# Swaps in a minibinder against acyl-homoserine-lactone synthase

The target is a Streptomycetaceae acyl-homoserine-lactone synthase.

Target sequence: MHRIVAGRPADPHLPGELRDAMFRLRHQVFHERLRWQVRSRNGRERDSFDDLDPVYVIGCHTESGTVTASLRMLPTTGPYMLRDVFPQALRGAPAPCDPQTWEISRLCVTRPAHVRGSGYELTQRLLAAAAEYAAGEAVHSFVAISQVTVERMAAGAGVPSRRFGDGRSVLLGELACTAYSMPVSALSMR

Starting binder: MYKESELSEPVDVNPLEVLSFANARAIDLGENRFLVEDGDRAYLVRIVDGKVKVWRLSPSQRR

Co-folded model of the target and the binder:
Amino acid sequence: MHRIVAGRPADPHLPGELRDAMFRLRHQVFHERLRWQVRSRNGRERDSFDDLDPVYVIGCHTESGTVTASLRMLPTTGPYMLRDVFPQALRGAPAPCDPQTWEISRLCVTRPAHVRGSGYELTQRLLAAAAEYAAGEAVHSFVAISQVTVERMAAGAGVPSRRFGDGRSVLLGELACTAYSMPVSALSMR
Amino acid sequence: MYKESELSEPVDVNPLEVLSFANARAIDLGENRFLVEDGDRAYLVRIVDGKVKVWRLSPSQRR
């Protein structure tokens, strides 16, 4: 069983040890497993966007307390990765900058070795919690960057999304990626 | 690649679960089939009529 917690760094529901475990999960996923060129120190992956008072959504196993899933949300009215790190993914379209649009980044989900419902519903639950938090802030649109193949899987499965500009991919490092928007309501599709 | 006749039973998953594969190496095999490599694990993902089926592949099935 998993517990999902959403909040900003100062929120009492998001204690420092939970956030630290999230940074260790991000290190495992992005630095160790994916070998991405990310900022990792002492087994924790953080970047400058983590200093901008983001909203985190963190999933942990209720029995062990192990953090197994997380994501980060940033308002588009301040700095965010699509605009400030990967503007080429916008394909010449203007970067969103409005209080009703937030960026999701650093989505991490781990699964147990045995394929089980709890392992395959964790992403849905994490995203639903993100959507609920965002809706409570009057946000109705998310933006994100992902591998083209992942966006194609989601689109093929009927998840509503729209690419920016001409919709073409860009190489981010060696990965073909695309930026897109999704309605917040699409992440609550249960 | 893989042989379909050697696959175990799939798991039917919510469409949103595919977004977690953003942390994986995902290869489009055509015909709404995807090979997803996530660390030492691999999955076959098939999308049929908006429904998502996921197979966890064994080491011998990952070719």
């Amino acid at each position: 069983m998993h517990r999902i917690v959403a909040g900003r760094p100062a929120d009492p529901h998001l204690p420092g040890e939970l956030r630290d475990a999230m940074f260790r999960l991000r290190h495992q996923v992005f630095h160790e497993r994916l070998r991405w060129q990310v900022r990792s120190r002492n087994g924790r992956e953080r970047d400058s966007f983590d200093d901008l008072d983001p909203v985190y959504v963190i999933g942990c196993h209720t029995e062990s307390g192990t953090v197994t899933a997380s994501l980060r949300m940033l308002p588009t009215t301040g700095p965010y990765m699509l605009r400030d790190v990967f503007p080429q993914a916008l394909r010449g379209a203007p970067a969103p900058c409005d209080p009703q649009t937030w960026e999701i980044s650093r989505l991490c989900v781990t699964r147990p070795a045995h394929v089980r419902g709890s392992g395959y519903e964790l992403t849905q639950r994490l995203l639903a919690a993100a959507a609920e938090y965002a809706a409570g802030e009057a946000v109705h649109s998310f933006v994100a960057i992902s591998q083209v193949t992942v966006e194609r899987m989601a689109a093929g499965a009927g998840v509503p999304s729209r690419r920016f500009g001409d919709g073409r991919s860009v190489l981010l490092g060696e990965l073909a990626c695309t930026a897109y928007s999704m309605p917040v309501s699409a992440l609550s599709m249960r | 690649m893989y042989k379909e006749s050697e696959l175990s039973e799939p798991v039917d998953v919510n469409p949103l679960e595919v977004l977690s594969f953003a942390n994986a190496r995902a290869i489009d095999l055509g015909e709404n089939r995807f090979l997803v490599e996530d660390g030492d694990r691999a999955y076959l993902v098939r999308i049929v009529d908006g429904k998502v089926k996921v197979w966890r592949l064994s080491p011998s099935q990952r070719r």

All structures and outcomes here come from computed predictions, not from measurement.

## S20E + V52E

Binder S20, in the helix, hydrogen-bonds to target R111 and T123; strand residue V52 grazes target A157. Is the predicted effect on affinity positive, negative or null?

Result: Strongly negative, so the starting binder remains the parent sequence, the best design so far. No reliable pose emerges. Glutamate may be too large or too charged for either site.

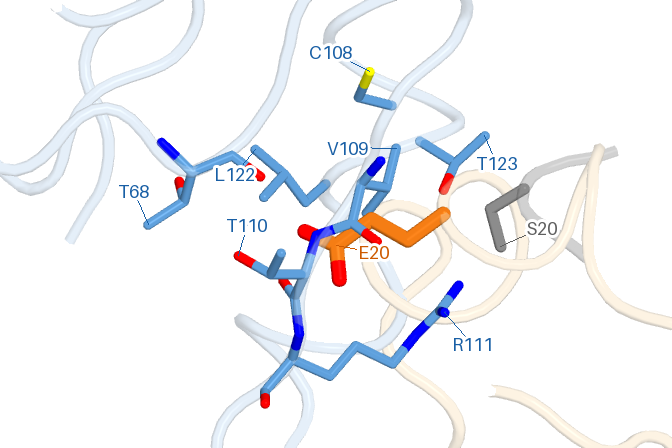
S20E on the parent's pose, with the old side chain gray, the new one orange and target residues, including R111 and T123, blue. Here and below, any dashes link polar atoms that lie close in one sampled model; the text follows the consensus of the predictions, so the two can differ.

## V11I + D38N

Binder loop residue V11 rests on target V115 and Y120; strand residue D38 forms a salt bridge with target R33. Is this mutant predicted to stick better?

Result: No, far worse, with no dependable pose. Asparagine cannot form the salt bridge, a plausible cause, though the swaps are not separated.

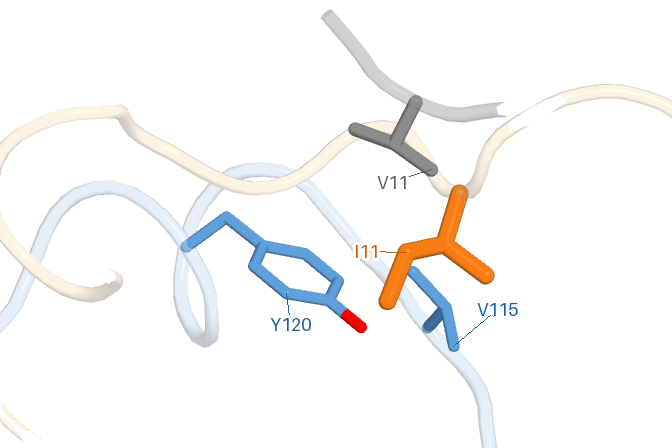
V11I on the parent's pose, beside target V115 and Y120.

## N14D + L19D + F34W

Binder loop residue N14 meets target Q124, helical L19 meets L127 and M182, and strand residue F34 meets M153. Do the predictions make this mutant a priority?

Result: No, predicted binding falls sharply, and the model cannot place the binder confidently. Burying aspartate among hydrophobic side chains is probably costly, but either other swap could contribute.

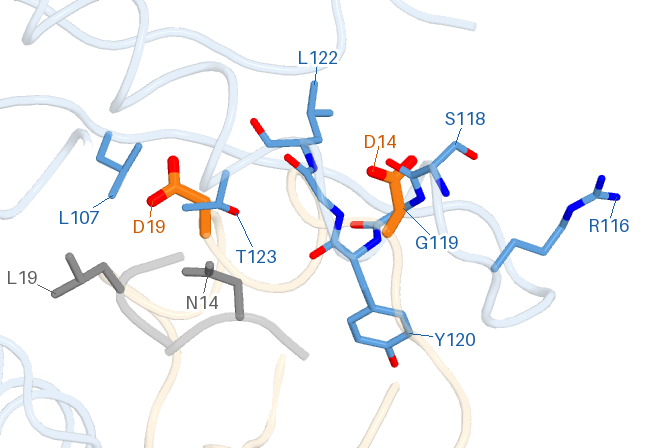
L19D and N14D on the parent's pose, near target L107, Y120 and T123.

## A22V + I47A

Binder loop residue A22 makes a backbone hydrogen bond to target Q147; strand residue I47 lies against target M153, G156 and A157. Does this mutant retain less predicted affinity than the parent sequence?

Result: No, it holds more and becomes the parent sequence. V22 reaches target L107 and V150, and binder residues 48–50 gain backbone hydrogen bonds to G156, although binder E17 loses its salt bridge to R111. Valine may fill space while the smaller alanine lets the backbones approach.

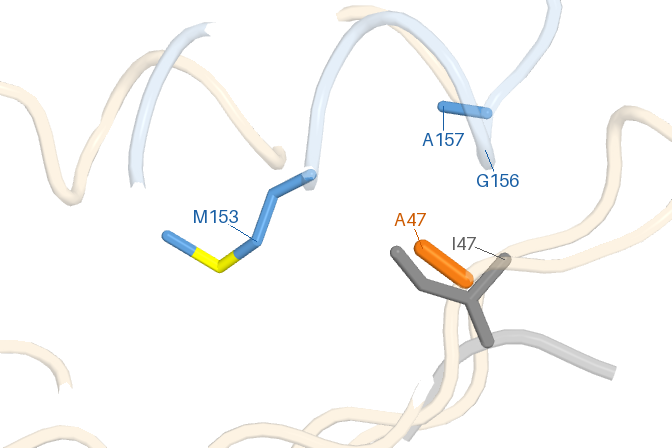
I47A beside target M153, G156 and A157.

## V11E + S60E

Binder V11 touches target V115; loop residue S60 has no lasting contact. What is the predicted effect on affinity?

Result: Essentially null, so neither swap is kept. E11 lies against target R116 and E60 stays free, suggesting that both positions tolerate charge.

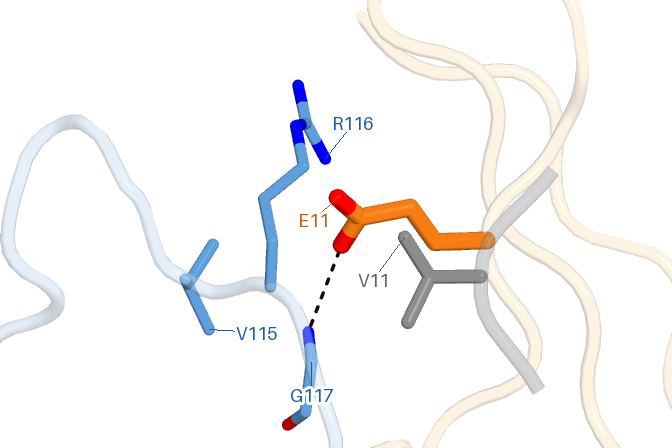
V11E near target V115, R116 and G117.

## D28K + R56S

On the binder's strands, D28 skims target T149 and R56 hydrogen-bonds to the backbone of target A113. Does modelled binding improve?

Result: No, it worsens. S56 loses that bond and only brushes target Y120, while K28 still skims T149. Lysine may also be unwelcome near target R152, which pairs with D28 in the starting design.

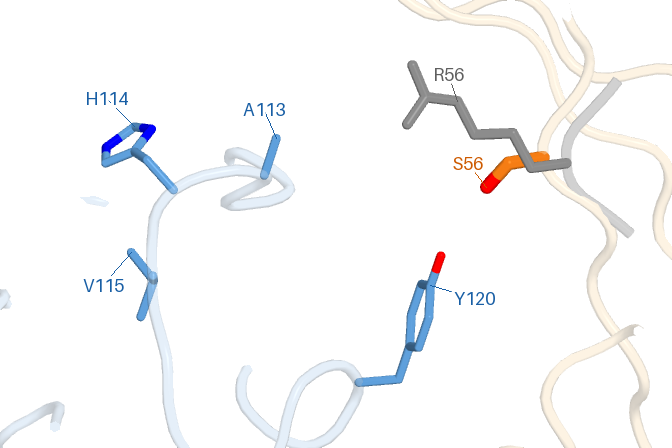
R56S near target A113 and Y120.

## N14S + L16V + S20A

Binder N14 touches target Q124, helical L16 touches Q124 and L187, and S20 lightly contacts V109, R111 and T123. Is this mutant worth prioritizing?

Result: No, predicted binding falls. S14 shifts to target R190, V16 keeps leucine's partners, A20 rests on T123, and binder R56 loses its bond to A113. These contacts single out no cause.

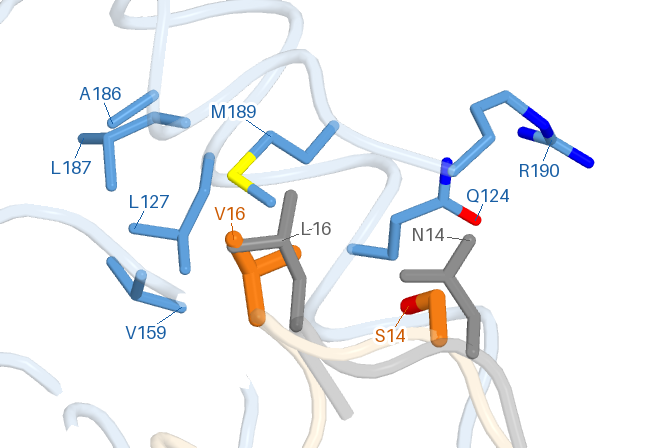
L16V and N14S near target Q124, L187 and R190.

## A26V + L35Y

On the binder's strands, A26 sits against target T149, while L35 has no persistent contact. Is less affinity predicted than for the parent sequence?

Result: No, more, and both swaps carry forward. V26 touches target T149 and V150 and makes a backbone hydrogen bond to T149; binder E17 regains its salt bridge. Valine suits strands and may steady this edge. Y35 makes no steady contact, but could help indirectly.

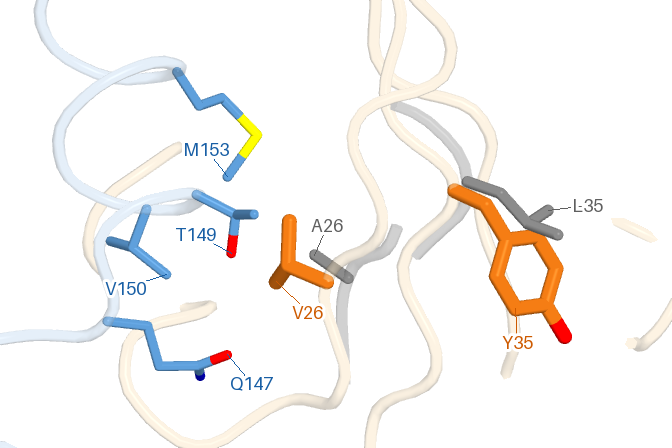
A26V and L35Y, with target Q147, T149, V150 and M153.

## V11E + L19F + V48R

Binder V11 contacts target Y120, L19 contacts L127, and strand residue V48 bonds backbone to backbone with G156. Is the predicted effect positive, negative or null?

Result: Positive, making this mutant the parent sequence. F19 spans target L127, V150, A154 and V159, E11 hydrogen-bonds to S118 and the G119 backbone, and R48 keeps the backbone bond. Fuller hydrophobic packing and new polar bonds may outweigh E17 losing its salt bridge again; no swap is isolated.

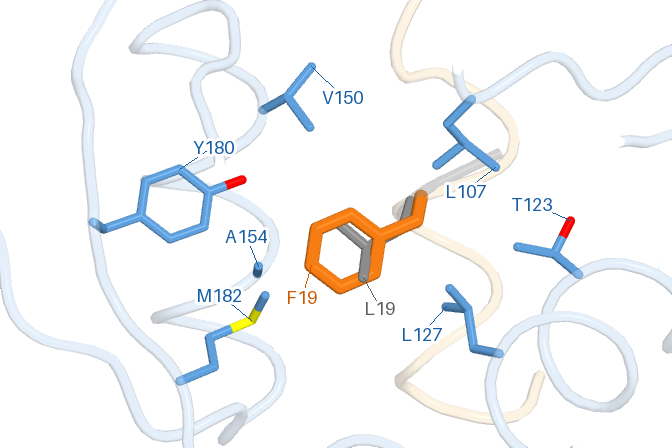
L19F among target L127, V150 and A154.

## N14S + L16A

Binder N14 and L16 both touch target Q124, and L16 also reaches L187. Is the mutant expected to bind more tightly?

Result: No, about equally, so the parent sequence stays. S14 grazes target Q124 and R190, and A16 keeps only Q124. This tolerance casts suspicion on S20A in the earlier triple mutant, though the parent and the residue at 16 differed.

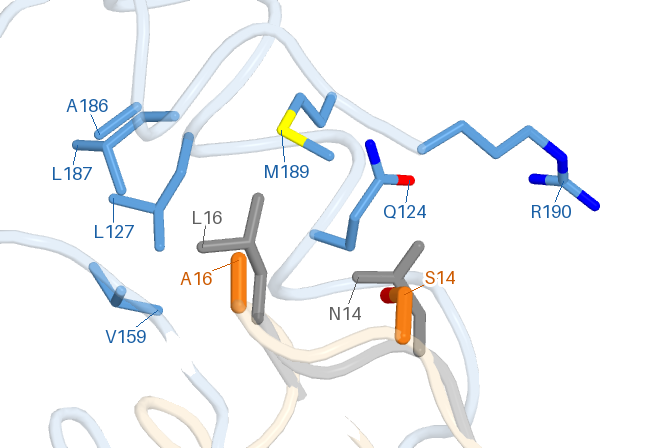
L16A and N14S near target Q124, L187 and R190.

## E11I + R48S

Binder E11 hydrogen-bonds to target S118 and G119; R48 bonds through its backbone to G156. Should this mutant take priority?

Result: Not particularly; predicted binding holds level, and neither swap is kept. I11 settles against target Y120, perhaps trading polar bonds for packing, and S48 preserves the backbone bond. Tolerance of I11 points toward D38N in the earlier V11I + D38N mutant.

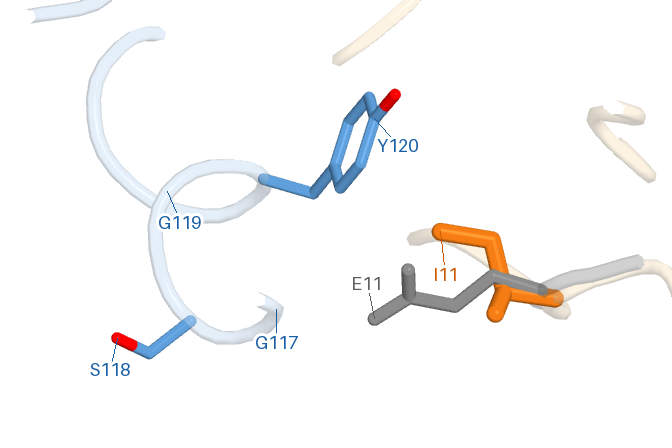
E11I near target S118, G119 and Y120.

## F34I + R48S

Binder F34 lies against target R152 and M153, and R48 has its backbone bond to G156. Does the mutant retain less predicted affinity?

Result: Yes, far less. I34 touches target V148 and R152 but not M153, S48 loses steady contact, and binder V26 loses its hold on M153 and its bond to T149. Since R48S was just tolerated, F34I is the likelier cause: the ring may seat the sheet against this target helix.

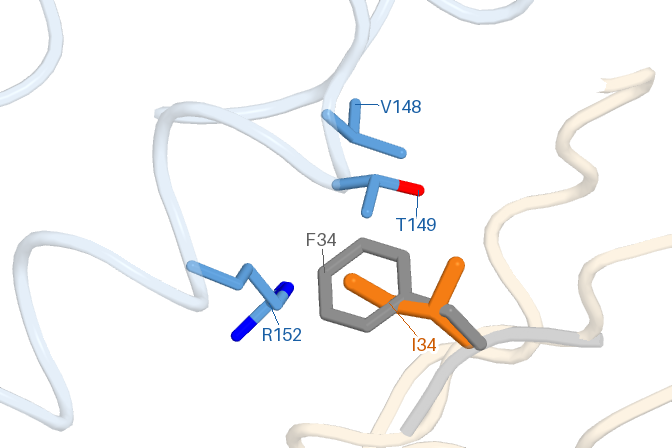
F34I near target V148, T149 and R152, with the old binder laid onto the new pose.

## L16I + F21Y + V22Q

Binder L16 meets target Q124 and L187, helical F21 meets M153, and V22 touches L107 while its backbone bonds to Q147. How does predicted affinity respond?

Result: The effect is about null, and the parent sequence stands. I16 reaches target L127, V159 and L187, Y21 adds Y120, and Q22 hydrogen-bonds to S146 and Q147. Contacts lost by binder F19, V26 and A47 may offset these gains.

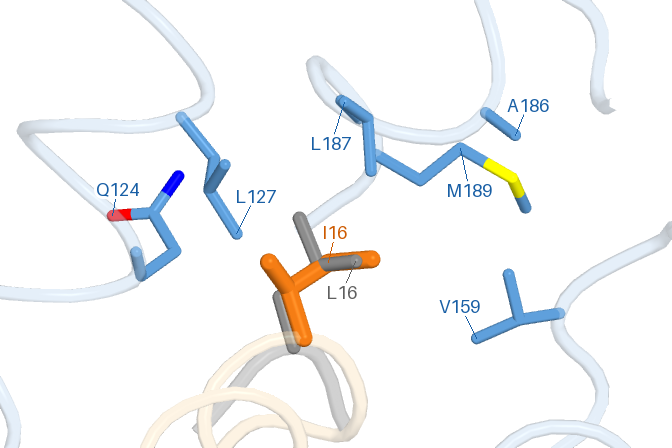
L16I among target L127, V159 and L187.

## E11V + F19M

Binder E11 bonds to target S118 and G119; F19 nestles among L127, V150, A154 and V159. Is the mutant predicted to stick better?

Result: No, binding stays roughly where it was, and neither swap is kept. V11 brushes target Y120 and M19 retains only L127, while binder V13, V18 and V22 gain contacts that may compensate. Position 19 apparently need not be aromatic.

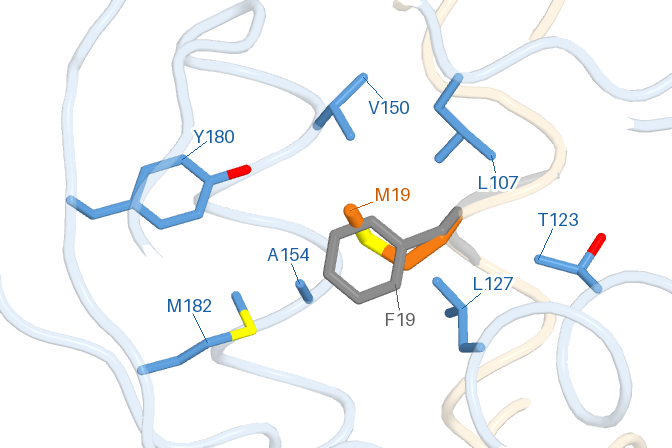
F19M among target L127, V150 and A154.

## E17R + G50I

Binder E17, in the helix, hydrogen-bonds to the backbone of target T123 and Q124; loop residue G50 bonds backbone to backbone with G156. Do the predictions favor making this mutant?

Result: No, predicted binding drops steeply, with no trustworthy pose. Glutamate probably caps the start of a target helix, where arginine would be ill suited and close to target R111. Isoleucine could also distort the binder's glycine turn.

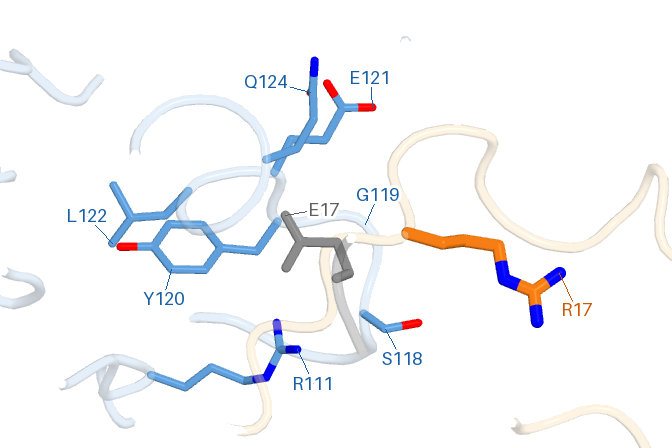
E17R on the parent's pose, near target R111, E121 and Q124.

## A24L + K51V

Binder loop residue A24 bonds through its backbone to target Q147; strand residue K51 grazes G156 and A157. Is any predicted affinity lost?

Result: No, it is about the same, and the parent sequence stays. L24 keeps the bond, which needs no particular side chain, and V51 remains peripheral.

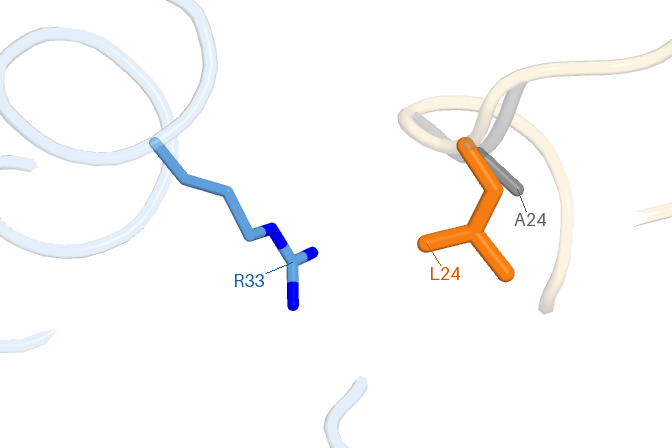
A24L beside target R33.

## E11Q + V22Y + V45L

Binder E11 bonds to target S118 and G119, V22 contacts L107 and Q147, and strand residue V45 touches M153. Is the predicted effect positive, negative or null?

Result: Roughly null, so these swaps are not kept. Q11 moves to target R116 and Y120, Y22 adds I145 and S146, and L45 stays on M153. Binder F21 loses M153, which may cancel the gains.

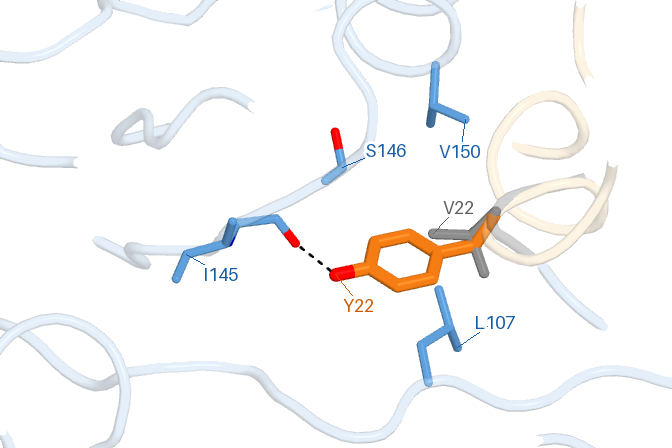
V22Y near target L107, I145 and S146.

## What this target wants

The best design carries V11E + L19F + A22V + A26V + L35Y + I47A + V48R and is predicted to bind far better than the start, with a confidently modelled interface.

Final binder: MYKESELSEPEDVNPLEVFSFVNARVIDLGENRFYVEDGDRAYLVRARDGKVKVWRLSPSQRR

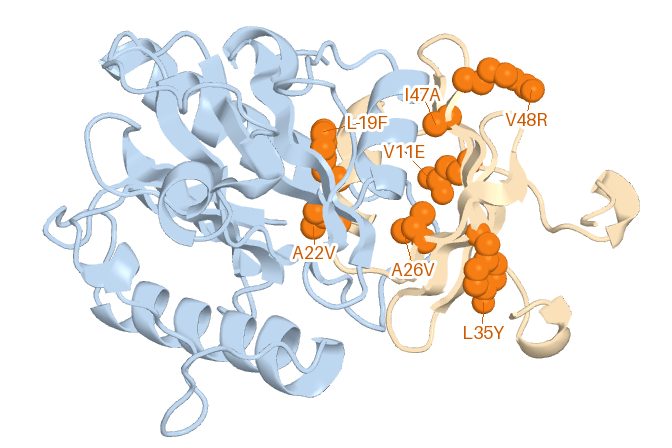
The final complex, target pale blue and binder pale orange, with side chains that differ from the start as orange spheres.

The predictions favor hydrophobic cover around target M153, supplied by binder V18, F21, V26, F34, V45 and A47, with the clearest case for keeping F34. Binder position 19 suits a sizeable nonpolar residue facing target L127, such as phenylalanine or methionine.

They also favor backbone hydrogen bonds from binder 22, 24 and 26 to target Q147 and T149, and from 48–50 to G156. Valine at 22 and 26 and alanine at 47 accompany gains, though each arrived with another swap. Acidic residues appear to suit binder 17, at the target helix start, and 28 and 38, opposite target R152 and R33. Binder positions 11, 16, 22 and 24 accept varied side chains.

The predictions argue most against F34I. They also discourage aspartate at 19, glutamate at 20 or 52, arginine at 17, isoleucine at 50, and removing the negative charge at 28 or 38, although each of these was tested only in combination.